Our target was an SH3b domain-containing protein.

Target sequence: MSFTFPTVLRIFVAVLALQAFGAWAQQYVSVTAREANMRSGPGTQHAVQWSLSRGYPLQVLARRGEWLQVRDFERDTGWVHRSLTGKSTHKVVRASVANLRAQPRTGGRLLGRIERGEIVQRLARRGDWVQVQREGGQRGWVASRLLWGG

Starting binder: SKEEELEELQKKIDNDLMDNGKMYYSQGLSEDEVIAQLTSNKYLMFLMARFLSVYFDKLLSDFTEEEVRKALKKYAKAFIKKNEKVFEKVKKEN

Structure prediction before any mutation:
């Protein structure tokens, strides 16, 4: 039994779709407006589920017109207007607490602790460490695995 | 200490309530609308959950979203009343 040309084409197209879907599933944005409402549907007539602050990181799941379907680090999903978002510039602390350190290593001088849900600006990355800046201006290094948002 | 952590959390909650409250009143929202928007604020909800966790010496998972929202709503209402002069000034200017 010979394989037909449509069978090979379908496999090739499926692989391309999987690659595109994977890249899309990892796309992150940050809220650029002071506030973005995450709504139950794509439109201002839909109820506000959550109000999100500037920098809030979101994973883009889909787009419908000018609305992005998004997911946050809590696995909440909803719709935000894309004009209220931009390129990924911030991360959120996903761990219950994250140590902020002066050096990008375990054992670096402890500067403080950041609680789950705090949004931090991403400045740089060195290996498994991300340099961040808190809203008050404090800078330091956090282990990458404790953060979420691209 | 527990007391220091609670004080830090309260300060963060109060600052965020003030900043967002002023913003909502400047947009012309009614008090009920302001409270609804404040209790939809995800950061404030996380702060309130953390405050309850520290205060009662319980895990974050020991509180439902509804319980946290109710606590935040009560606190936000009291905060607005305590600072009504500030918010009335914002309303008059808009």

Every structure and outcome here was predicted by computer, and none was tested at the bench.

## Trial 1: binder positions 42 and 69

We began with two swaps, Lys42Gln and Arg69Ser. The binder's Lys42, in helix 3, lay against the target's Trp50, Leu52 and Glu74, made a backbone hydrogen bond with Ser51, and formed salt bridges with Asp72 and Asp76. Binder Arg69, in helix 4, only brushed target Trp50.

Predicted affinity fell sharply against the incumbent, our best design so far, which here was the starting binder. The variant had no reliable placement on the target. Neutral glutamine cannot form salt bridges, a likely cause, though the second swap may have contributed.

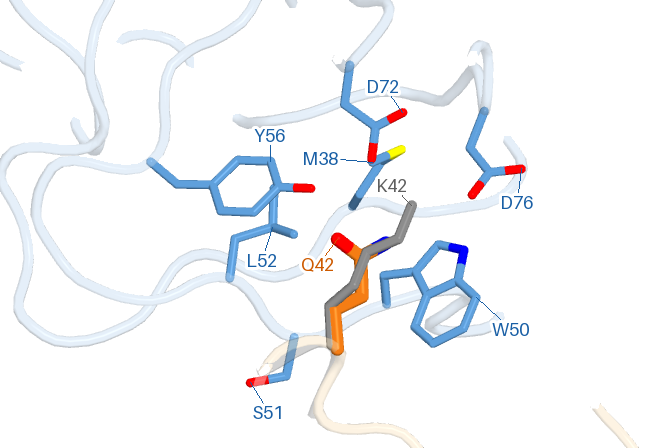
Lys42Gln laid onto the earlier pose near target Trp50, Ser51, Asp72 and Asp76, with the old side chain gray, the new one orange and target residues blue. Here and below, any dashes link polar atoms that lie close in one sampled model; some don't hold up in repeat predictions, and the text doesn't count them.

## Trial 2: binder position 41

Next came Asn41Ser, in the loop before helix 3, where the asparagine grazed the target's Ser51 and Ser53.

Judged against the incumbent, the variant's predicted hold was looser. The serine skimmed target Trp50 and Ser51, and binder Asn20 gained a hydrogen bond to target Arg34. Those changes did not explain the loss.

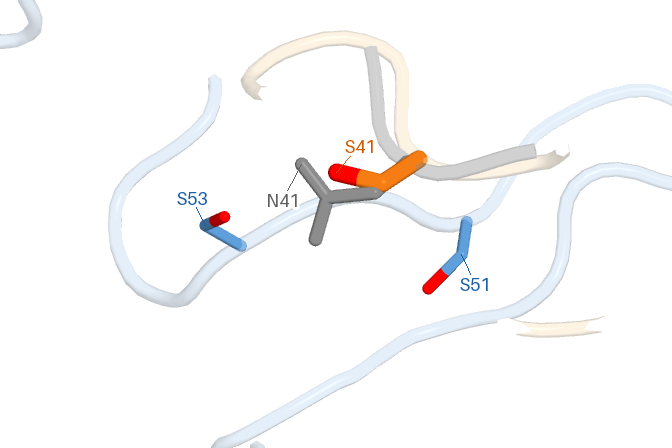
Asn41Ser beside target Ser51 and Ser53.

## Trial 3: binder positions 19 and 50

This trial paired Asp19Asn with Arg50Ala. Asp19, in helix 1, had a backbone hydrogen bond with the target's Arg34. Binder Arg50, in helix 3, rested on target Glu115 and formed a salt bridge with it.

With these swaps, the binder was expected to bind far less tightly, and no trustworthy pose emerged. Alanine has neither the reach nor the charge to pair with Glu115, but we could not separate that loss from neutralizing Asp19.

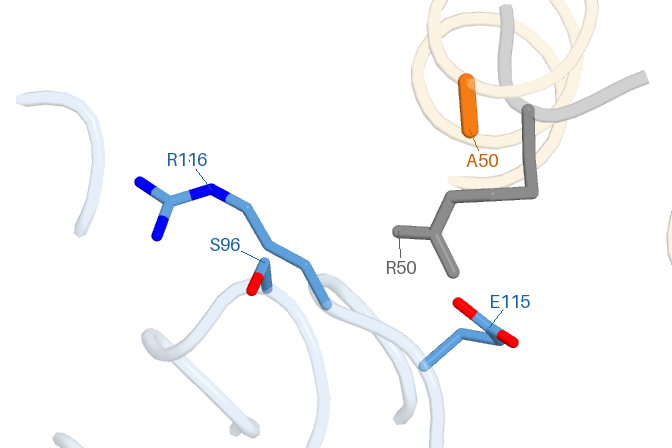
Arg50Ala with target Ser96, Glu115 and Arg116.

## Trial 4: binder position 23

Now consider Met23Arg, in helix 1. The methionine leaned against the target's Arg34 and Glu35.

Predicted affinity improved, and this variant became the incumbent. The arginine still packed against Arg34 and added a salt bridge to Glu35. That pairing apparently outweighed both the nearby positive charge of Arg34 and the loss of its backbone hydrogen bond with binder Asp19.

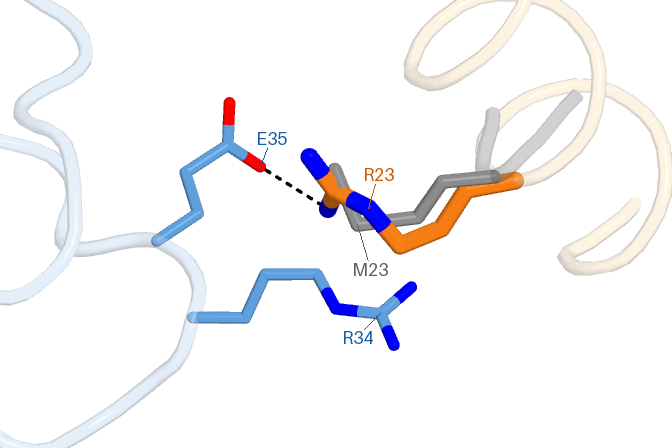
Met23Arg beside target Arg34 and Glu35.

## Trial 5: binder positions 24 and 69

Here the swaps were Tyr24His and Arg69Tyr. Tyr24, in helix 1, both packed against and hydrogen-bonded to the target's Glu35, while binder Arg69 lightly touched target Trp50.

The modelled hold was much looser than the incumbent's. His24 scarcely reached Glu35, and Tyr69 made no lasting contact. Histidine is shorter than tyrosine, so the missing hydrogen bond was a natural suspect, although either swap could have mattered.

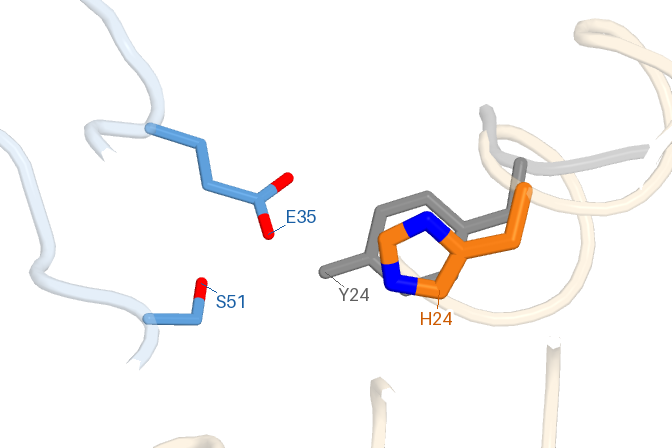
Tyr24His with target Glu35 and Ser51.

## Trial 6: binder position 46

Phe46Tyr added a hydroxyl to a ring in helix 3 that nestled against the target's Phe73, Glu74 and Gly117.

With this swap, the binder was expected to bind less tightly. The tyrosine instead lay against target Arg116 and hydrogen-bonded to its backbone. Accommodating the hydroxyl probably drew the ring out of its original seat, and the new bond did not make up for that.

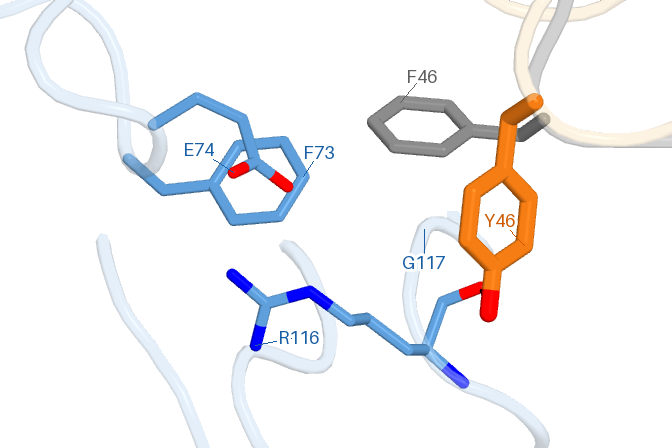
Phe46Tyr among target Phe73, Glu74, Arg116 and Gly117.

## Trial 7: binder positions 37 and 41

Gln37Glu and Asn41Asp turned two amides into acids. Gln37, in helix 2, hydrogen-bonded to the target's Asn37, and binder Asn41 was in slight contact with target Ser51.

Computed affinity dropped steeply from the incumbent's, and the bound position became uncertain. Added negative charge may have suited this acid-rich surface poorly, and glutamate also lacks glutamine's hydrogen-bond donor. We could not tell which swap cost more.

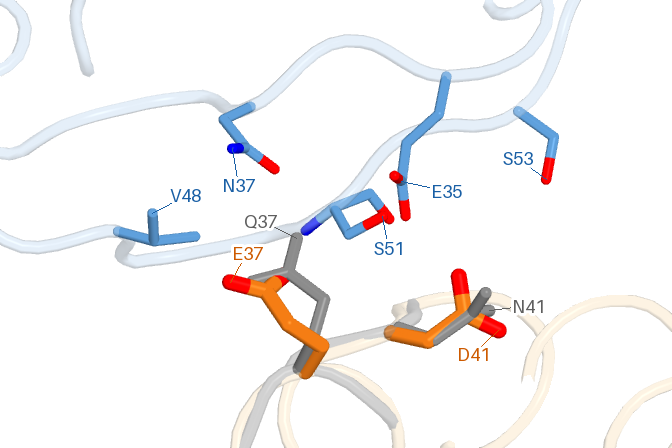
Gln37Glu and Asn41Asp laid onto the earlier pose near target Glu35, Asn37, Val48, Ser51 and Ser53.

## Trial 8: binder position 24

We returned to helix 1 with Tyr24Val, replacing the ring that sat against the target's Glu35 and hydrogen-bonded to it.

Set against the incumbent, the predicted hold was far looser, with no dependable pose. This time the swap stood alone, so position 24 itself mattered. Valine, like histidine earlier, lacks tyrosine's length and hydroxyl, which suggested that reaching Glu35 was important.

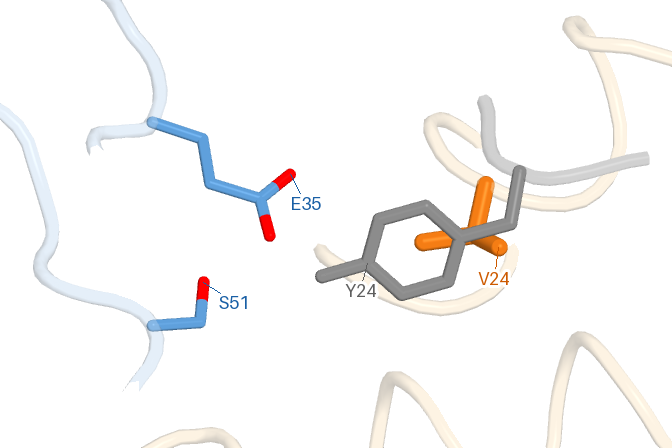
Tyr24Val with target Glu35 and Ser51.

## Trial 9: binder positions 41 and 43

This trial combined Asn41Asp with Tyr43Met. Asn41 grazed the target's Ser51, while binder Tyr43, in helix 3, had no consistent partner.

With this pair, the binder was expected to bind much less tightly. Met43 found packing against target Tyr56 and Ile119, and Asp41 brushed target Trp50 and Ser51, but binder Gln37 lost its hydrogen bond to target Asn37. Both variants carrying Asp41 had now fared badly, which cast suspicion on an acid there without isolating it.

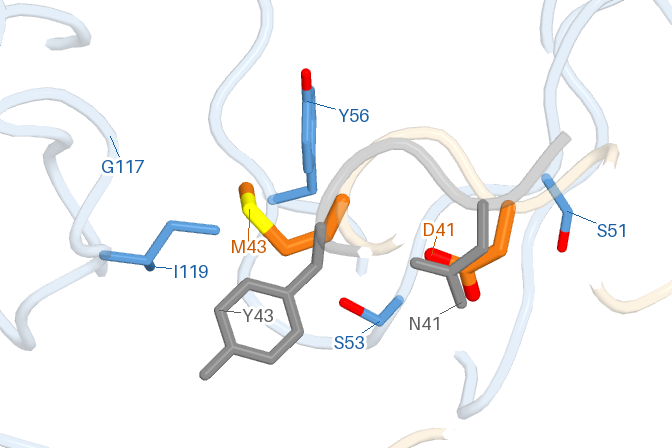
Tyr43Met and Asn41Asp with target Ser51, Ser53, Tyr56, Gly117 and Ile119.

## Trial 10: binder position 43

Tyr43Phe removed just the hydroxyl from that same tyrosine, which had no regular contact with the target.

Predicted affinity diminished relative to the incumbent. The phenylalanine made only glancing contact with target Gly117. Perhaps this position preferred a polar tip, but the contacts offered no clear explanation.

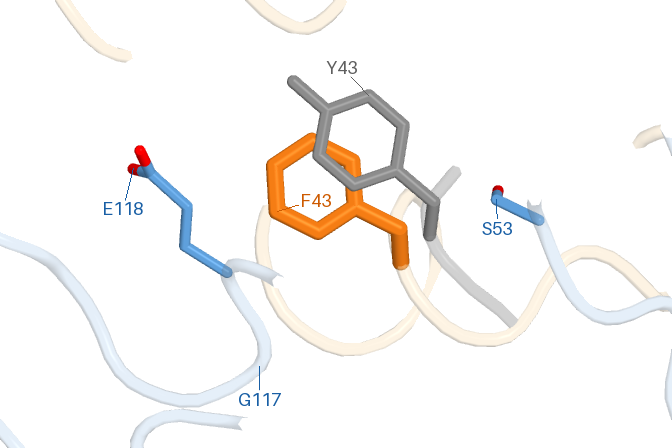
Tyr43Phe near target Ser53, Gly117 and Glu118.

## Trial 11: binder positions 41 and 69

Next, Asn41Ser came together with Arg69Lys. Both old residues sat at the fringe, Asn41 brushing the target's Ser51 and Arg69 its Trp50.

The modelled hold was firmer than the incumbent's, and both swaps were carried forward. Ser41 still just touched Ser51, while Lys69 skimmed target Gln49 and Trp50, too little change to account for the gain. Recall that Asn41Ser alone had lost ground. It was tempting to credit the lysine, but that earlier design also lacked Arg23, and Arg69Lys was never tried alone.

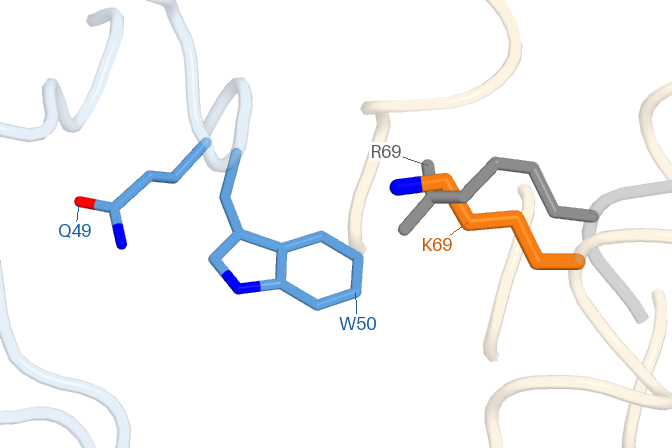
Arg69Lys beside target Gln49 and Trp50.

## Trial 12: binder positions 11 and 43

Then came Lys11Glu and Tyr43Arg. Lys11, in helix 1, had no persistent contact with the target, and Tyr43 by now lightly touched target Ser53.

With these swaps, the binder was expected to bind more tightly, and this variant became the incumbent. Glu11 stayed clear of the target, while Arg43 formed a salt bridge with target Glu135. A long, positive side chain offered something that methionine and phenylalanine could not. That was the likelier source of the gain, though Glu11 may have helped indirectly.

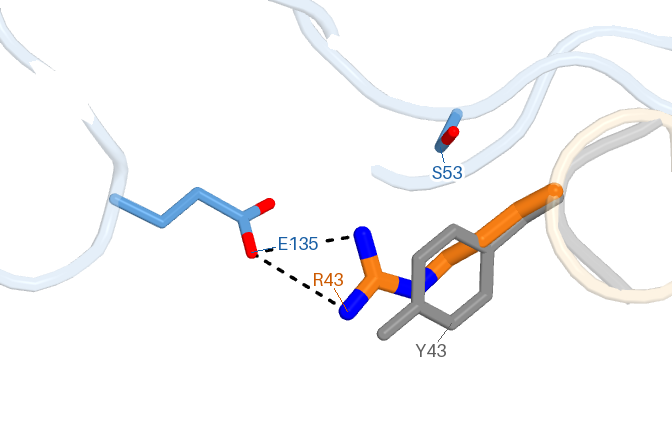
Tyr43Arg with target Ser53 and Glu135.

## Trial 13: binder positions 42 and 46

Lys42Ile and Phe46Met both changed helix 3. Lys42 now lay against the target's Trp50, Leu52 and Tyr56, keeping its backbone bond to Ser51 and its salt bridges to Asp72 and Asp76. Binder Phe46 still rested on target Phe73, Glu74 and Gly117.

Computed affinity fell far below the incumbent's, and no convincing pose remained. Isoleucine, like glutamine before it, offers the aspartates no charge, and methionine lacks a flat aromatic face. Either loss could have been responsible.

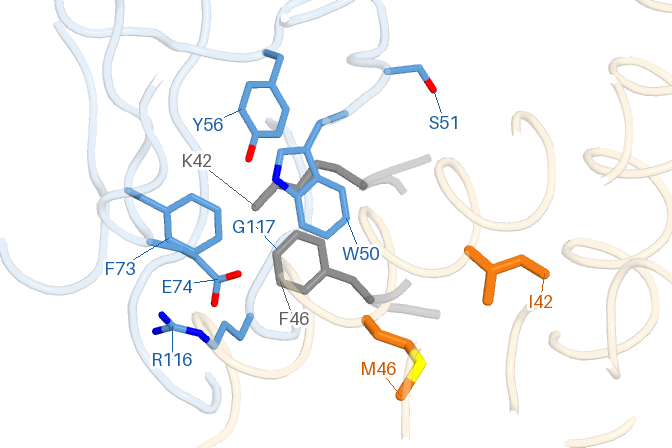
Lys42Ile and Phe46Met laid onto the earlier pose near target Trp50, Tyr56, Phe73, Glu74 and Gly117.

## Trial 14: binder positions 23 and 24

Arg23Lys and Tyr24His altered neighbors facing the target's Glu35. Arg23 formed a salt bridge with it while leaning on target Arg34, and Tyr24 supplied packing and a hydrogen bond.

Compared with the incumbent, the predicted hold was much looser. Lys23 kept the salt bridge and stayed near Arg34's positive charge, but no longer packed against it. His24 again hardly reached Glu35, and binder Asn20 picked up a hydrogen bond to Arg34. The histidine fitted the earlier pattern at position 24, though the lysine may have shared the blame.

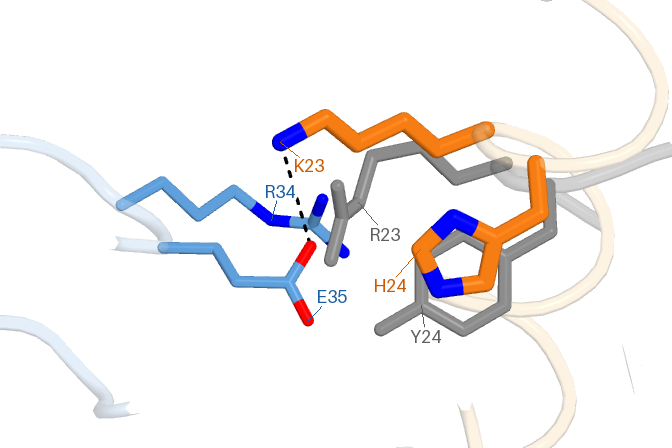
Arg23Lys and Tyr24His beside target Arg34 and Glu35.

## Trial 15: binder positions 20 and 41

Here we had Asn20Phe and Ser41Ala. Asn20, in helix 1, had no steady partner in the incumbent, and Ser41 only grazed the target's Ser51.

With these swaps, the binder was expected to bind far less tightly, and it could not be placed reliably. The old contacts did not explain this. A bulky ring might have crowded target Arg34, or the binder's loop might have needed a polar residue, but both ideas were speculation.

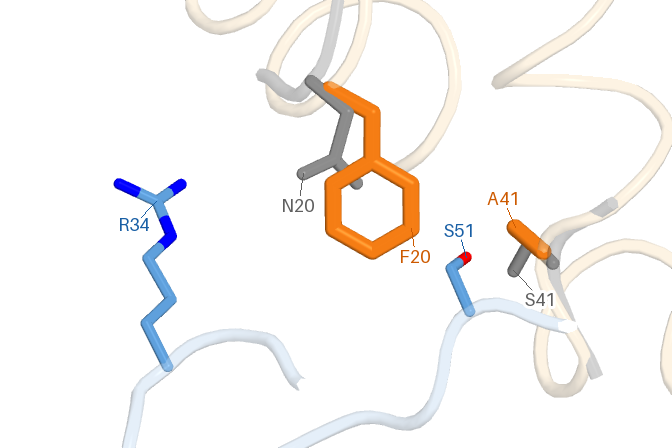
Ser41Ala and Asn20Phe laid onto the earlier pose near target Arg34 and Ser51.

## Trial 16: binder position 37

Gln37Tyr replaced the helix 2 amide that hydrogen-bonded to the target's Asn37.

Predicted affinity diminished against the incumbent. The tyrosine lost that bond and merely brushed target Val48. A flexible amide was probably a better match for asparagine than a large, rigid ring.

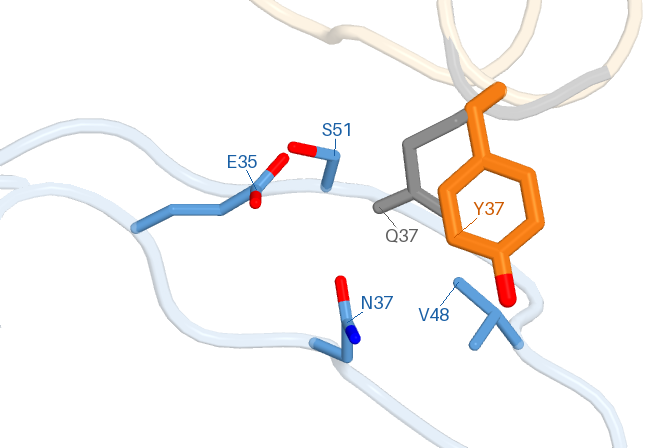
Gln37Tyr with target Glu35, Asn37, Val48 and Ser51.

## What the target wanted

The best design overall came from trial 12 and carried Lys11Glu, Met23Arg, Asn41Ser, Tyr43Arg and Arg69Lys. It had a confidently modelled interface and was predicted to bind far more tightly than the starting binder.

Final binder: SKEEELEELQEKIDNDLMDNGKRYYSQGLSEDEVIAQLTSSKRLMFLMARFLSVYFDKLLSDFTEEEVKKALKKYAKAFIKKNEKVFEKVKKEN

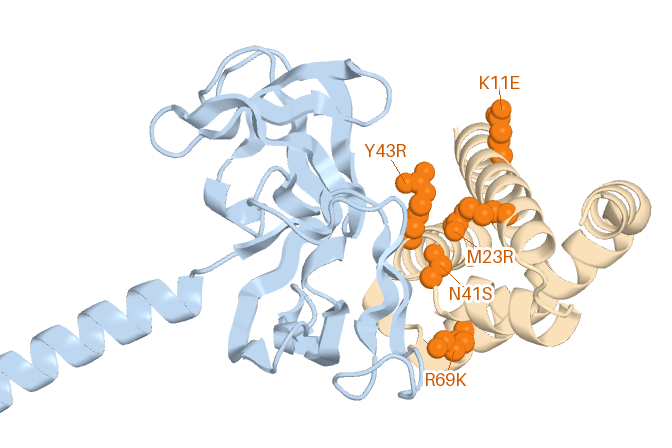
The final complex, with the target pale blue, the binder pale orange and side chains that differ from the start as orange spheres.

So what did the predictions favor? Above all, they favored long, positive binder side chains facing the target's acids: Arg23 at Glu35, Lys42 at Asp72 and Asp76, Arg43 at Glu135, and Arg50 at Glu115. Of those positions, only 23 was changed alone to or from such a residue, so the rest of the case rested on contacts and paired swaps.

They also favored tyrosine at binder position 24 to reach target Glu35, glutamine at 37 to pair with target Asn37, and phenylalanine at 46 against target Phe73, Glu74 and Gly117. In the final model, the binder's Ser40, Lys42, Met45, Glu65 and Lys69 gathered around target Trp50, while Ser40 and Lys42 bonded backbone to backbone with target Ser51.

The predictions argued against shortening binder Tyr24, adding a hydroxyl to Phe46, putting tyrosine at 37 or phenylalanine at 43 and, less certainly, neutralizing 42 or 50 or placing an acid at 41. A new contact did not guarantee a predicted gain, especially when an established one was lost along the way.